The target is the elongation factor G-binding protein C-terminal treble-clef zinc-finger domain-containing protein, from Bacteria, and the binder is a nanobody; both are numbered sequentially along the chains shown.

Target sequence: MFRIESEKELLRAFRSRDRKHVELPKGTQLPLFVRNYLSWVDPYGVRVFLVFVAPGGKQATGIAFRRDQQGDPALAPKMCDWCRTSTDAEIGLLTTDVDSKRRVGVNLCLDLRCGERLEAQADRSGRSLQDDTAQLIERMARFASEALGYAPGSDA

Starting nanobody sequence: DVQLQESGGGSVQAGGSLTLSCTASGLDFRYAILGWYRQAPGKERELIATIGGDGDTDYKDSVQGRFIITRDNTGDNTKSTVTLQMNRLKPEDTAVYYCNTNVLNNIRQTWGQGTRVTVSS

Predicted structure:
Amino acid sequence: MFRIESEKELLRAFRSRDRKHVELPKGTQLPLFVRNYLSWVDPYGVRVFLVFVAPGGKQATGIAFRRDQQGDPALAPKMCDWCRTSTDAEIGLLTTDVDSKRRVGVNLCLDLRCGERLEAQADRSGRSLQDDTAQLIERMARFASEALGYAPGSDA
Amino acid sequence: DVQLQESGGGSVQAGGSLTLSCTASGLDFRYAILGWYRQAPGKERELIATIGGDGDTDYKDSVQGRFIITRDNTGDNTKSTVTLQMNRLKPEDTAVYYCNTNVLNNIRQTWGQGTRVTVSS
């Protein structure tokens, strides 16, 4: 669990290149308390925002994704690369800019509500929600480190 | 839909105690974090206490040691009751108190109507 005390703190979690795209839902009240990670979709359904704290980290990491709306449903991905759900979710390509020349993408739940789906799976299957949530956060952190250059524990 | 109902507000003299209650319903609260906010006249809403599904608590410095947050879920976790025991109340504790929950990993918030606490000197 972590807190976000102000909008300034929330925006600081994102890279400077992404901050201009971050839109809070109307009426959002700070401070926020966050159970595992925070996600939301912009009002137009084009961008998906993610805020989390990497394992062993102290500061929030923010990622601004675009929904890459590709045309052919027959070629659409069937499984979220992070939470591994393949049912009850719309799965698609979420992309983000690495720099001015490069974009990267991963096939994810388009709403990033992976945590709710893991809870539902744990209820049905007897899987450890704690373990599955830890794996989800680890995959977020690995993506941030490997694709976007976030330090994976610079205090180590 | 999540529904939140605060109760237990009232007037008390400085040094007194009050117990606030919040009933949350409408979702599964097994893993939810619940929290208390307050808003004094002319001030911004502030987060003063939280309690997680495992019972882990956190307090703002101004209430640490005076306020105690506790929670109790129904056996099926479809309702959660969160209590804020407020001791050694001061006039600066005068505010409308709101409960809130983070049931989902989502920025959307659900608020109750609040309960008023007045502490007279």

Structures and changes in binding are all computed here; none has been measured.

The first step combines two mutations in CDR3, N102->Q and N106->D. In the starting nanobody, the side chain of N102 hydrogen-bonds to the backbone of the target's F33 and rests against that residue, while N106 makes only slight contact with the target's L38, S39, W40 and R113. The pair is favored by the calculation and becomes the parent sequence. Q102 keeps both interactions with F33, as its longer side chain ends in the same amide group. D106 sits near the target's E116, a like charge that probably does not help. The two mutations are not separated, so neither can be credited alone.

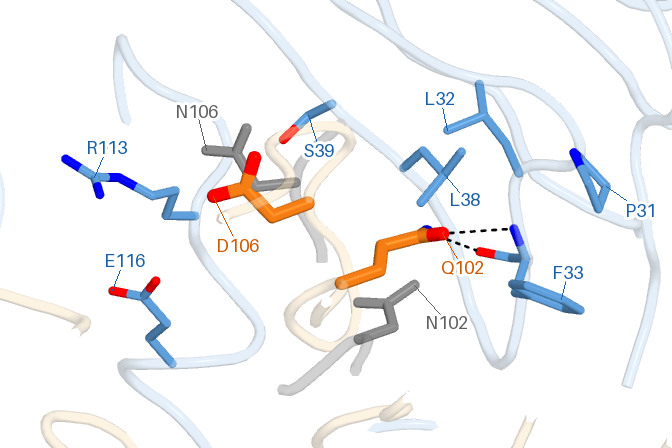
N102->Q and N106->D, with the old side chains in gray, the new ones in orange and target residues including F33, L38, R113 and E116 in blue. Throughout, dashed lines are the polar contacts of just the one model drawn; the description keeps to bonds found in a majority of the models.

The second step pairs D106->E with R108->I, also in CDR3. D106 lies near the target's E116, and R108 lies near the target's R113, each facing a like charge. The double mutant is less likely to bind, by the model, and the parent sequence stands. E106 reaches R113 and forms a salt bridge but remains close to E116; I108 rests on the target's P25. These contacts look like gains, so they do not explain the decline.

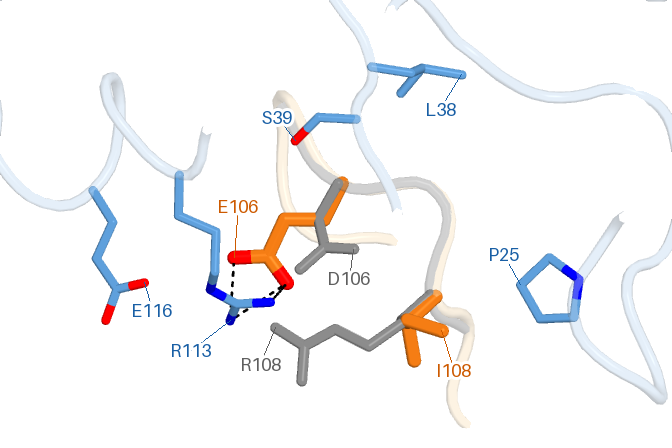
D106->E and R108->I, shown with the target's P25, L38, S39, R113 and E116.

The third step is R30->N in CDR1. R30 forms a salt bridge with the target's D123. Predicted affinity is essentially unchanged, and the mutation is not carried forward. N30, which has no charge, makes no lasting contact with the target, and Y31 next to it loses its contact with the target's L129. Why these losses cost so little is not evident from the contacts.

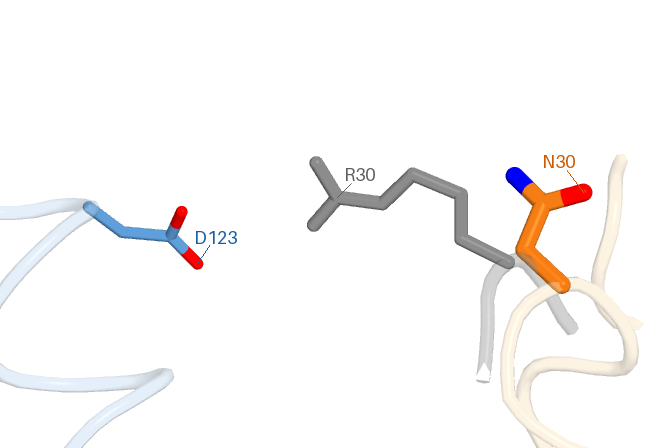
R30->N, shown with the target's D123.

The fourth step joins Y31->K in CDR1 with T50->I in CDR2. Y31 lies against the target's E119 and L129, and T50 against the target's F33. The calculation neither favors nor disfavors the pair, and the parent sequence is kept. K31 gains a salt bridge with E119 but gives up L129, while R30 loses its salt bridge with D123; I50 still touches F33. The new charge pairing may simply offset the one that is lost.

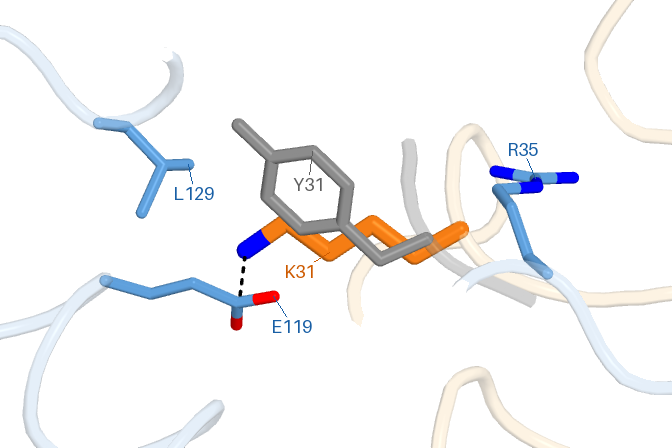
Y31->K, shown with the target's R35, E119 and L129.

The fifth step brings together I33->L in CDR1 and R108->W in CDR3. I33 packs against the target's M1 and F33, and R108 again sits near R113. The modelled interface is no better and no worse overall, so neither mutation is retained. L33 preserves both hydrophobic contacts, as might be expected of a side chain so similar in size and polarity. W108 only grazes the target's K26 and G27, little return for so large a ring.

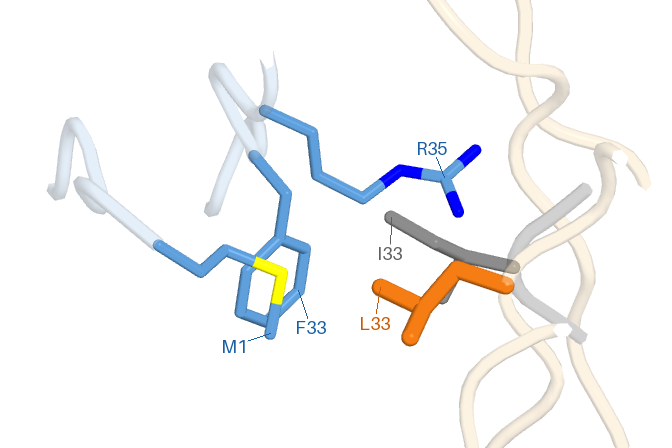
I33->L, shown with the target's M1, F33 and R35.

The sixth step returns to the same CDR1 position with I33->M alone. The isoleucine's partners are still the target's M1 and F33. Predicted binding stays level, and the parent sequence does not change. M33 touches the same two residues, which suggests that this patch accepts more than one shape of medium-sized hydrophobic side chain.

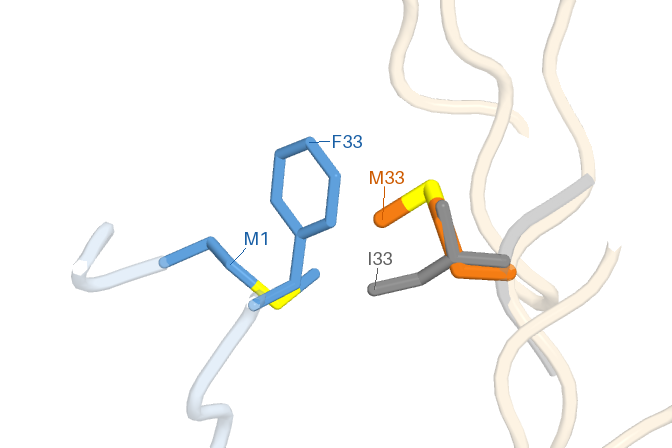
I33->M, shown with the target's M1 and F33.

The seventh step is D106->T in CDR3. D106 has no favorable contact of its own and lies close to the like-charged E116 of the target. Predicted affinity increases, and T106 enters the parent sequence. The threonine makes only slight contact with the target's L38, S39 and R113, while nearby I107 gains a contact with the target's L24. Removing a negative charge from beside E116 is the likely benefit.

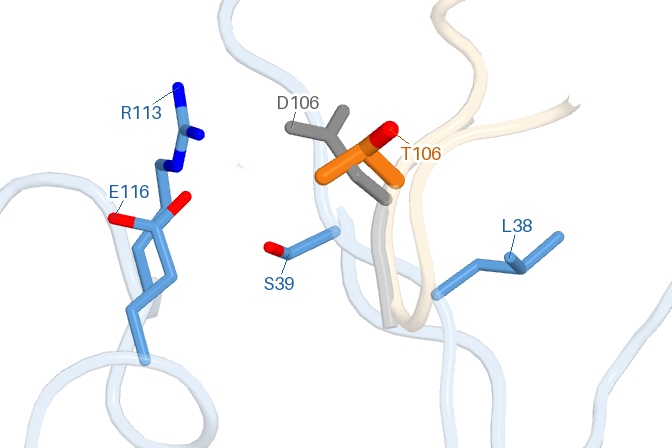
D106->T, shown with the target's L38, S39, R113 and E116.

The eighth step is N105->G, one position earlier in CDR3. The side chain of N105 hydrogen-bonds to the target's N36 and rests on the target's Y37, while its backbone pairs with the backbone of S39. The mutation is expected to help, and it is carried forward. G105 keeps the backbone pairing but has no side chain to make the other contacts. L104 gains a contact with the target's M1, and D54 in CDR2 loses a salt bridge with the target's R35. The backbone link may be what matters most at this position, though the contacts alone do not show why glycine is preferred.

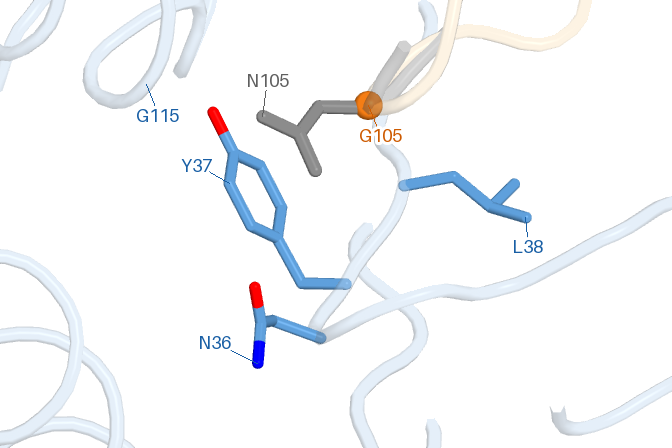
N105->G, shown with the target's N36, Y37, L38 and G115.

The ninth step is I107->P in CDR3. I107 lies among the target's hydrophobic residues P25, L32 and W40. By the model, the mutant is about as likely to bind as its parent, which remains in place. P107 touches the same three residues, so a compact, nonpolar side chain probably satisfies most of what this pocket asks for.

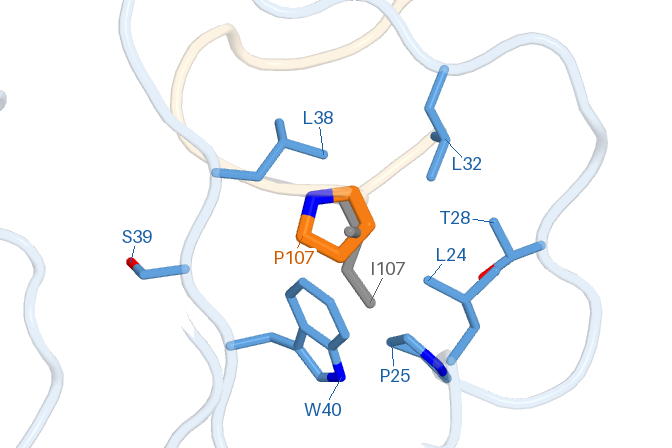
I107->P, shown with target residues including L24, P25, L32, L38 and W40.

The tenth step couples Y31->F in CDR1 with D58->V in CDR2. Y31 packs on the target's E119 and L129, and D58 forms a salt bridge with the target's R3. The pair is strongly disfavored by the calculation, and the parent sequence stands. F31 keeps E119 but not L129, and V58 has only a glancing contact with R3. Loss of the salt bridge is a plausible cause, but the two mutations were not tried apart.

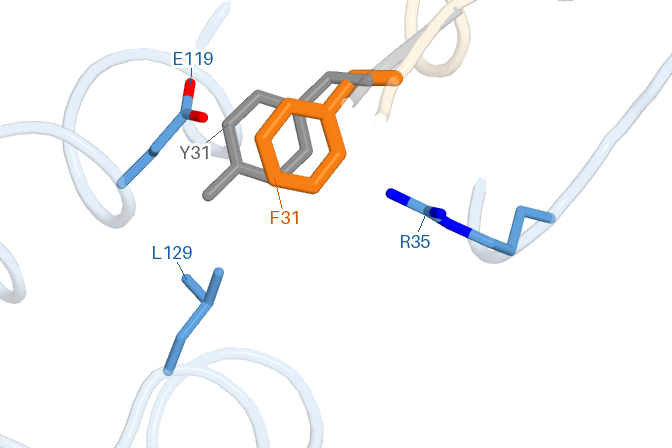
Y31->F, shown with the target's R35, E119 and L129.

The eleventh step is R30->K in CDR1. R30 holds its salt bridge with the target's D123. The modelled interface deteriorates greatly, and the mutation is dropped. Yet K30 still forms a salt bridge with D123, and the only contact lost is a minor one between T106 and R113. Charge is conserved, so the contacts leave the size of this drop unexplained.

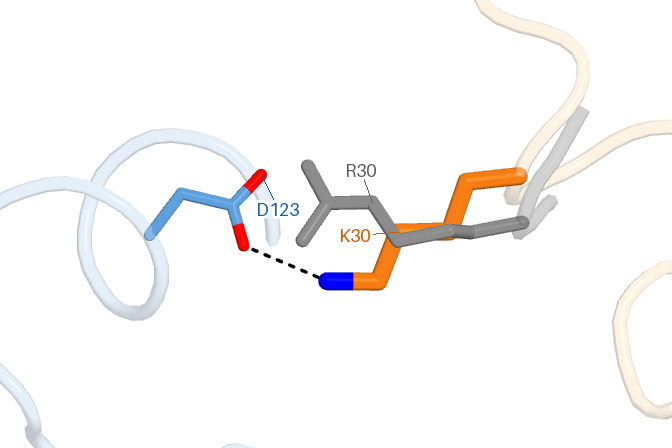
R30->K, shown with the target's D123.

The twelfth step is R108->Y in CDR3. R108 has no partner on the target and sits near the like-charged R113. The mutation is expected to hurt, and R108 stays. Y108 nonetheless rests on the target's P25 and W40, and its side chain hydrogen-bonds to the backbone of V41. The gain in visible contacts runs against the prediction, and nothing in them accounts for it.

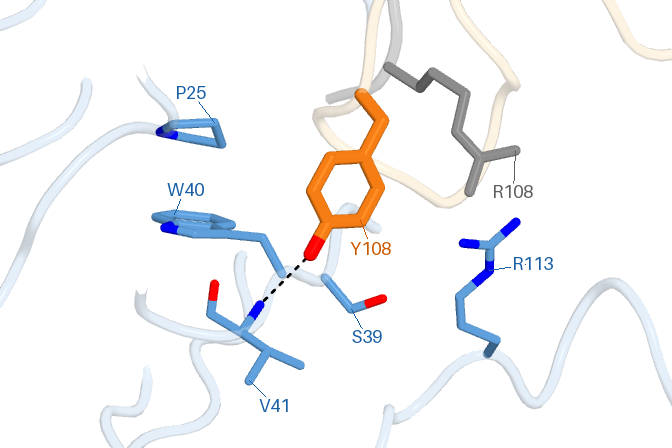
R108->Y, shown with the target's P25, S39, W40, V41 and R113.

The thirteenth step is V103->R in CDR3. V103 makes only slight contact with the target's E116. Predicted affinity increases, and R103 joins the parent sequence. The arginine packs on E116 and forms a salt bridge with E119. A positive side chain facing two acidic residues is a good match of charge, and the likely reason for the gain.

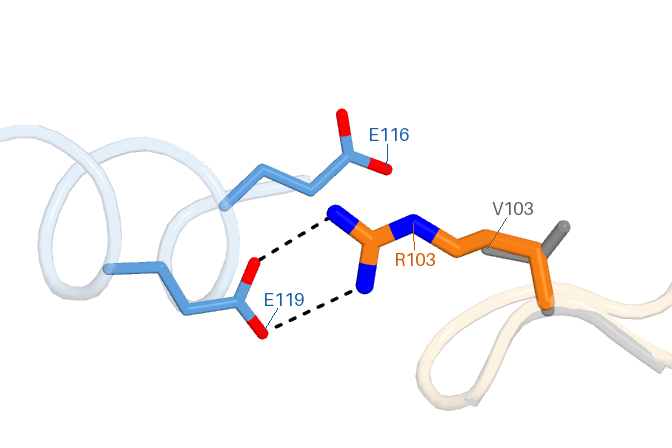
V103->R, shown with the target's E116 and E119.

The fourteenth step changes two neighbors in CDR3, R103->L and L104->H. R103 packs on the target's E116 and pairs with E119, while L104 rests on the target's M1. Together they make the nanobody much less likely to bind, by the model, and both are set aside. L103 has no lasting contact with the target. H104 leaves M1 for G115, E116 and E119, and hydrogen-bonds to E119. That bond probably does not make up for the lost salt bridge, though the share of each mutation is unknown.

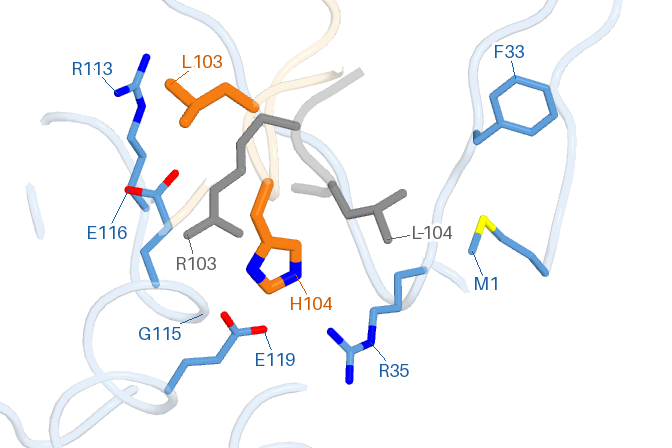
R103->L and L104->H, shown with target residues including M1, R35, G115, E116 and E119.

The fifteenth step is R30->G in CDR1, again removing the partner of the target's D123. The calculation disfavors it heavily, and R30 remains. G30 has no side chain and makes only a passing contact with the target's R35. Loss of the salt bridge is the simplest explanation.

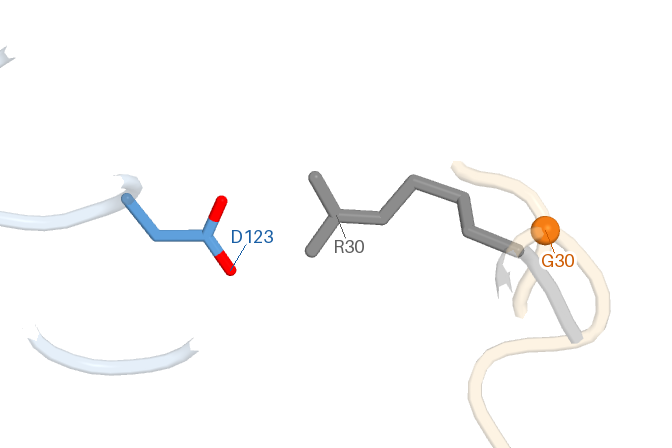
R30->G, shown with the target's D123.

The sixteenth step is L104->F in CDR3. L104 packs on the target's M1. Predicted affinity decreases sharply, and the parent sequence is unchanged. F104 spreads over the target's R35, Y37, G115, E119 and T133, but R103 loses its contacts with both E116 and E119. The larger ring may disturb its neighbor, costing more than its own contacts return.

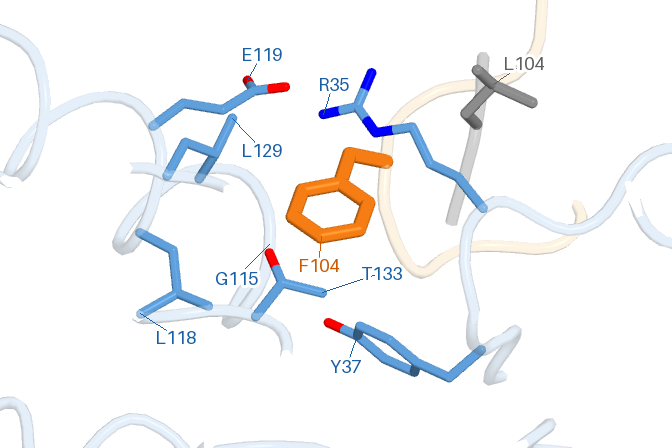
L104->F, shown with target residues including R35, Y37, G115, E119 and T133.

The seventeenth step is I107->F in CDR3. I107 is buried against the target's L24, P25, L32, L38 and W40. The modelled interface suffers badly, and isoleucine is kept. F107 touches all five and adds T28, but L104 loses M1 and Q109 loses its packing on the target's Q29. The pocket probably has little room for a bulkier ring.

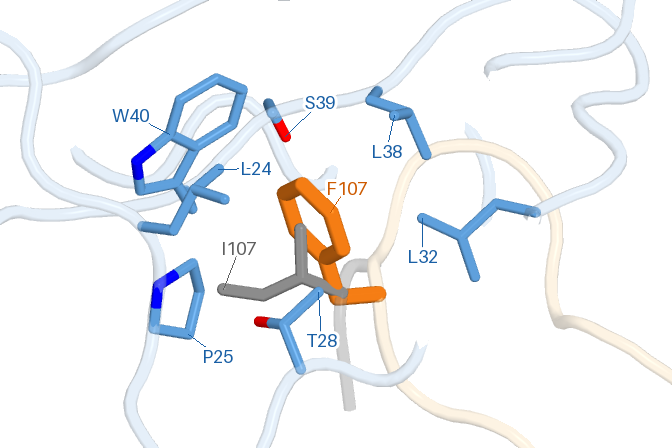
I107->F, shown with target residues including L24, P25, T28, L32, L38 and W40.

The best design overall is therefore the parent sequence set at the thirteenth step, which carries N102->Q, V103->R, N105->G and N106->T. It is predicted to bind far better than the starting nanobody.

Final nanobody sequence: DVQLQESGGGSVQAGGSLTLSCTASGLDFRYAILGWYRQAPGKERELIATIGGDGDTDYKDSVQGRFIITRDNTGDNTKSTVTLQMNRLKPEDTAVYYCNTQRLGTIRQTWGQGTRVTVSS

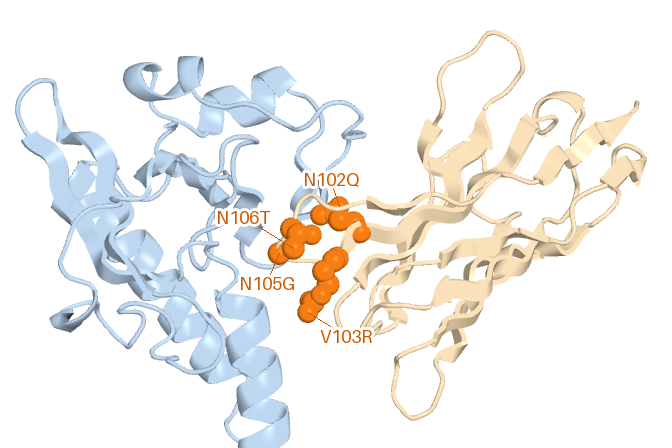
The whole final complex, with the target in pale blue, the nanobody in pale orange and the side chains that differ from the start as orange spheres.

For this target, the predictions favor a CDR3 that matches its surface position by position. Position 103 wants a positive side chain facing E116 and E119, and position 106 a small neutral one rather than an acid beside E116. Glycine suits position 105, where the backbone pairs with S39. Position 107 wants a compact hydrophobic residue among L24, P25, L32, L38 and W40; proline is tolerated, phenylalanine is not. Leucine is best left at 104, since phenylalanine fares badly there, as does histidine when R103 is also lost. Glutamine at 102 keeps the bond to the backbone of F33, but its benefit was never separated from that of its partner mutation. R108 is best kept, although its contacts do not show why.

In CDR1, position 33 accepts isoleucine or methionine, and probably leucine, against M1 and F33. Arginine is the safest choice at 30, opposite D123: lysine and glycine are heavily disfavored in later parents, although asparagine was neutral in an earlier one. D58, which pairs with R3, is worth keeping, with the caution that its loss was tested only alongside Y31->F. Above all, a new contact is not in itself a gain: several mutations that add contacts are still predicted to weaken binding.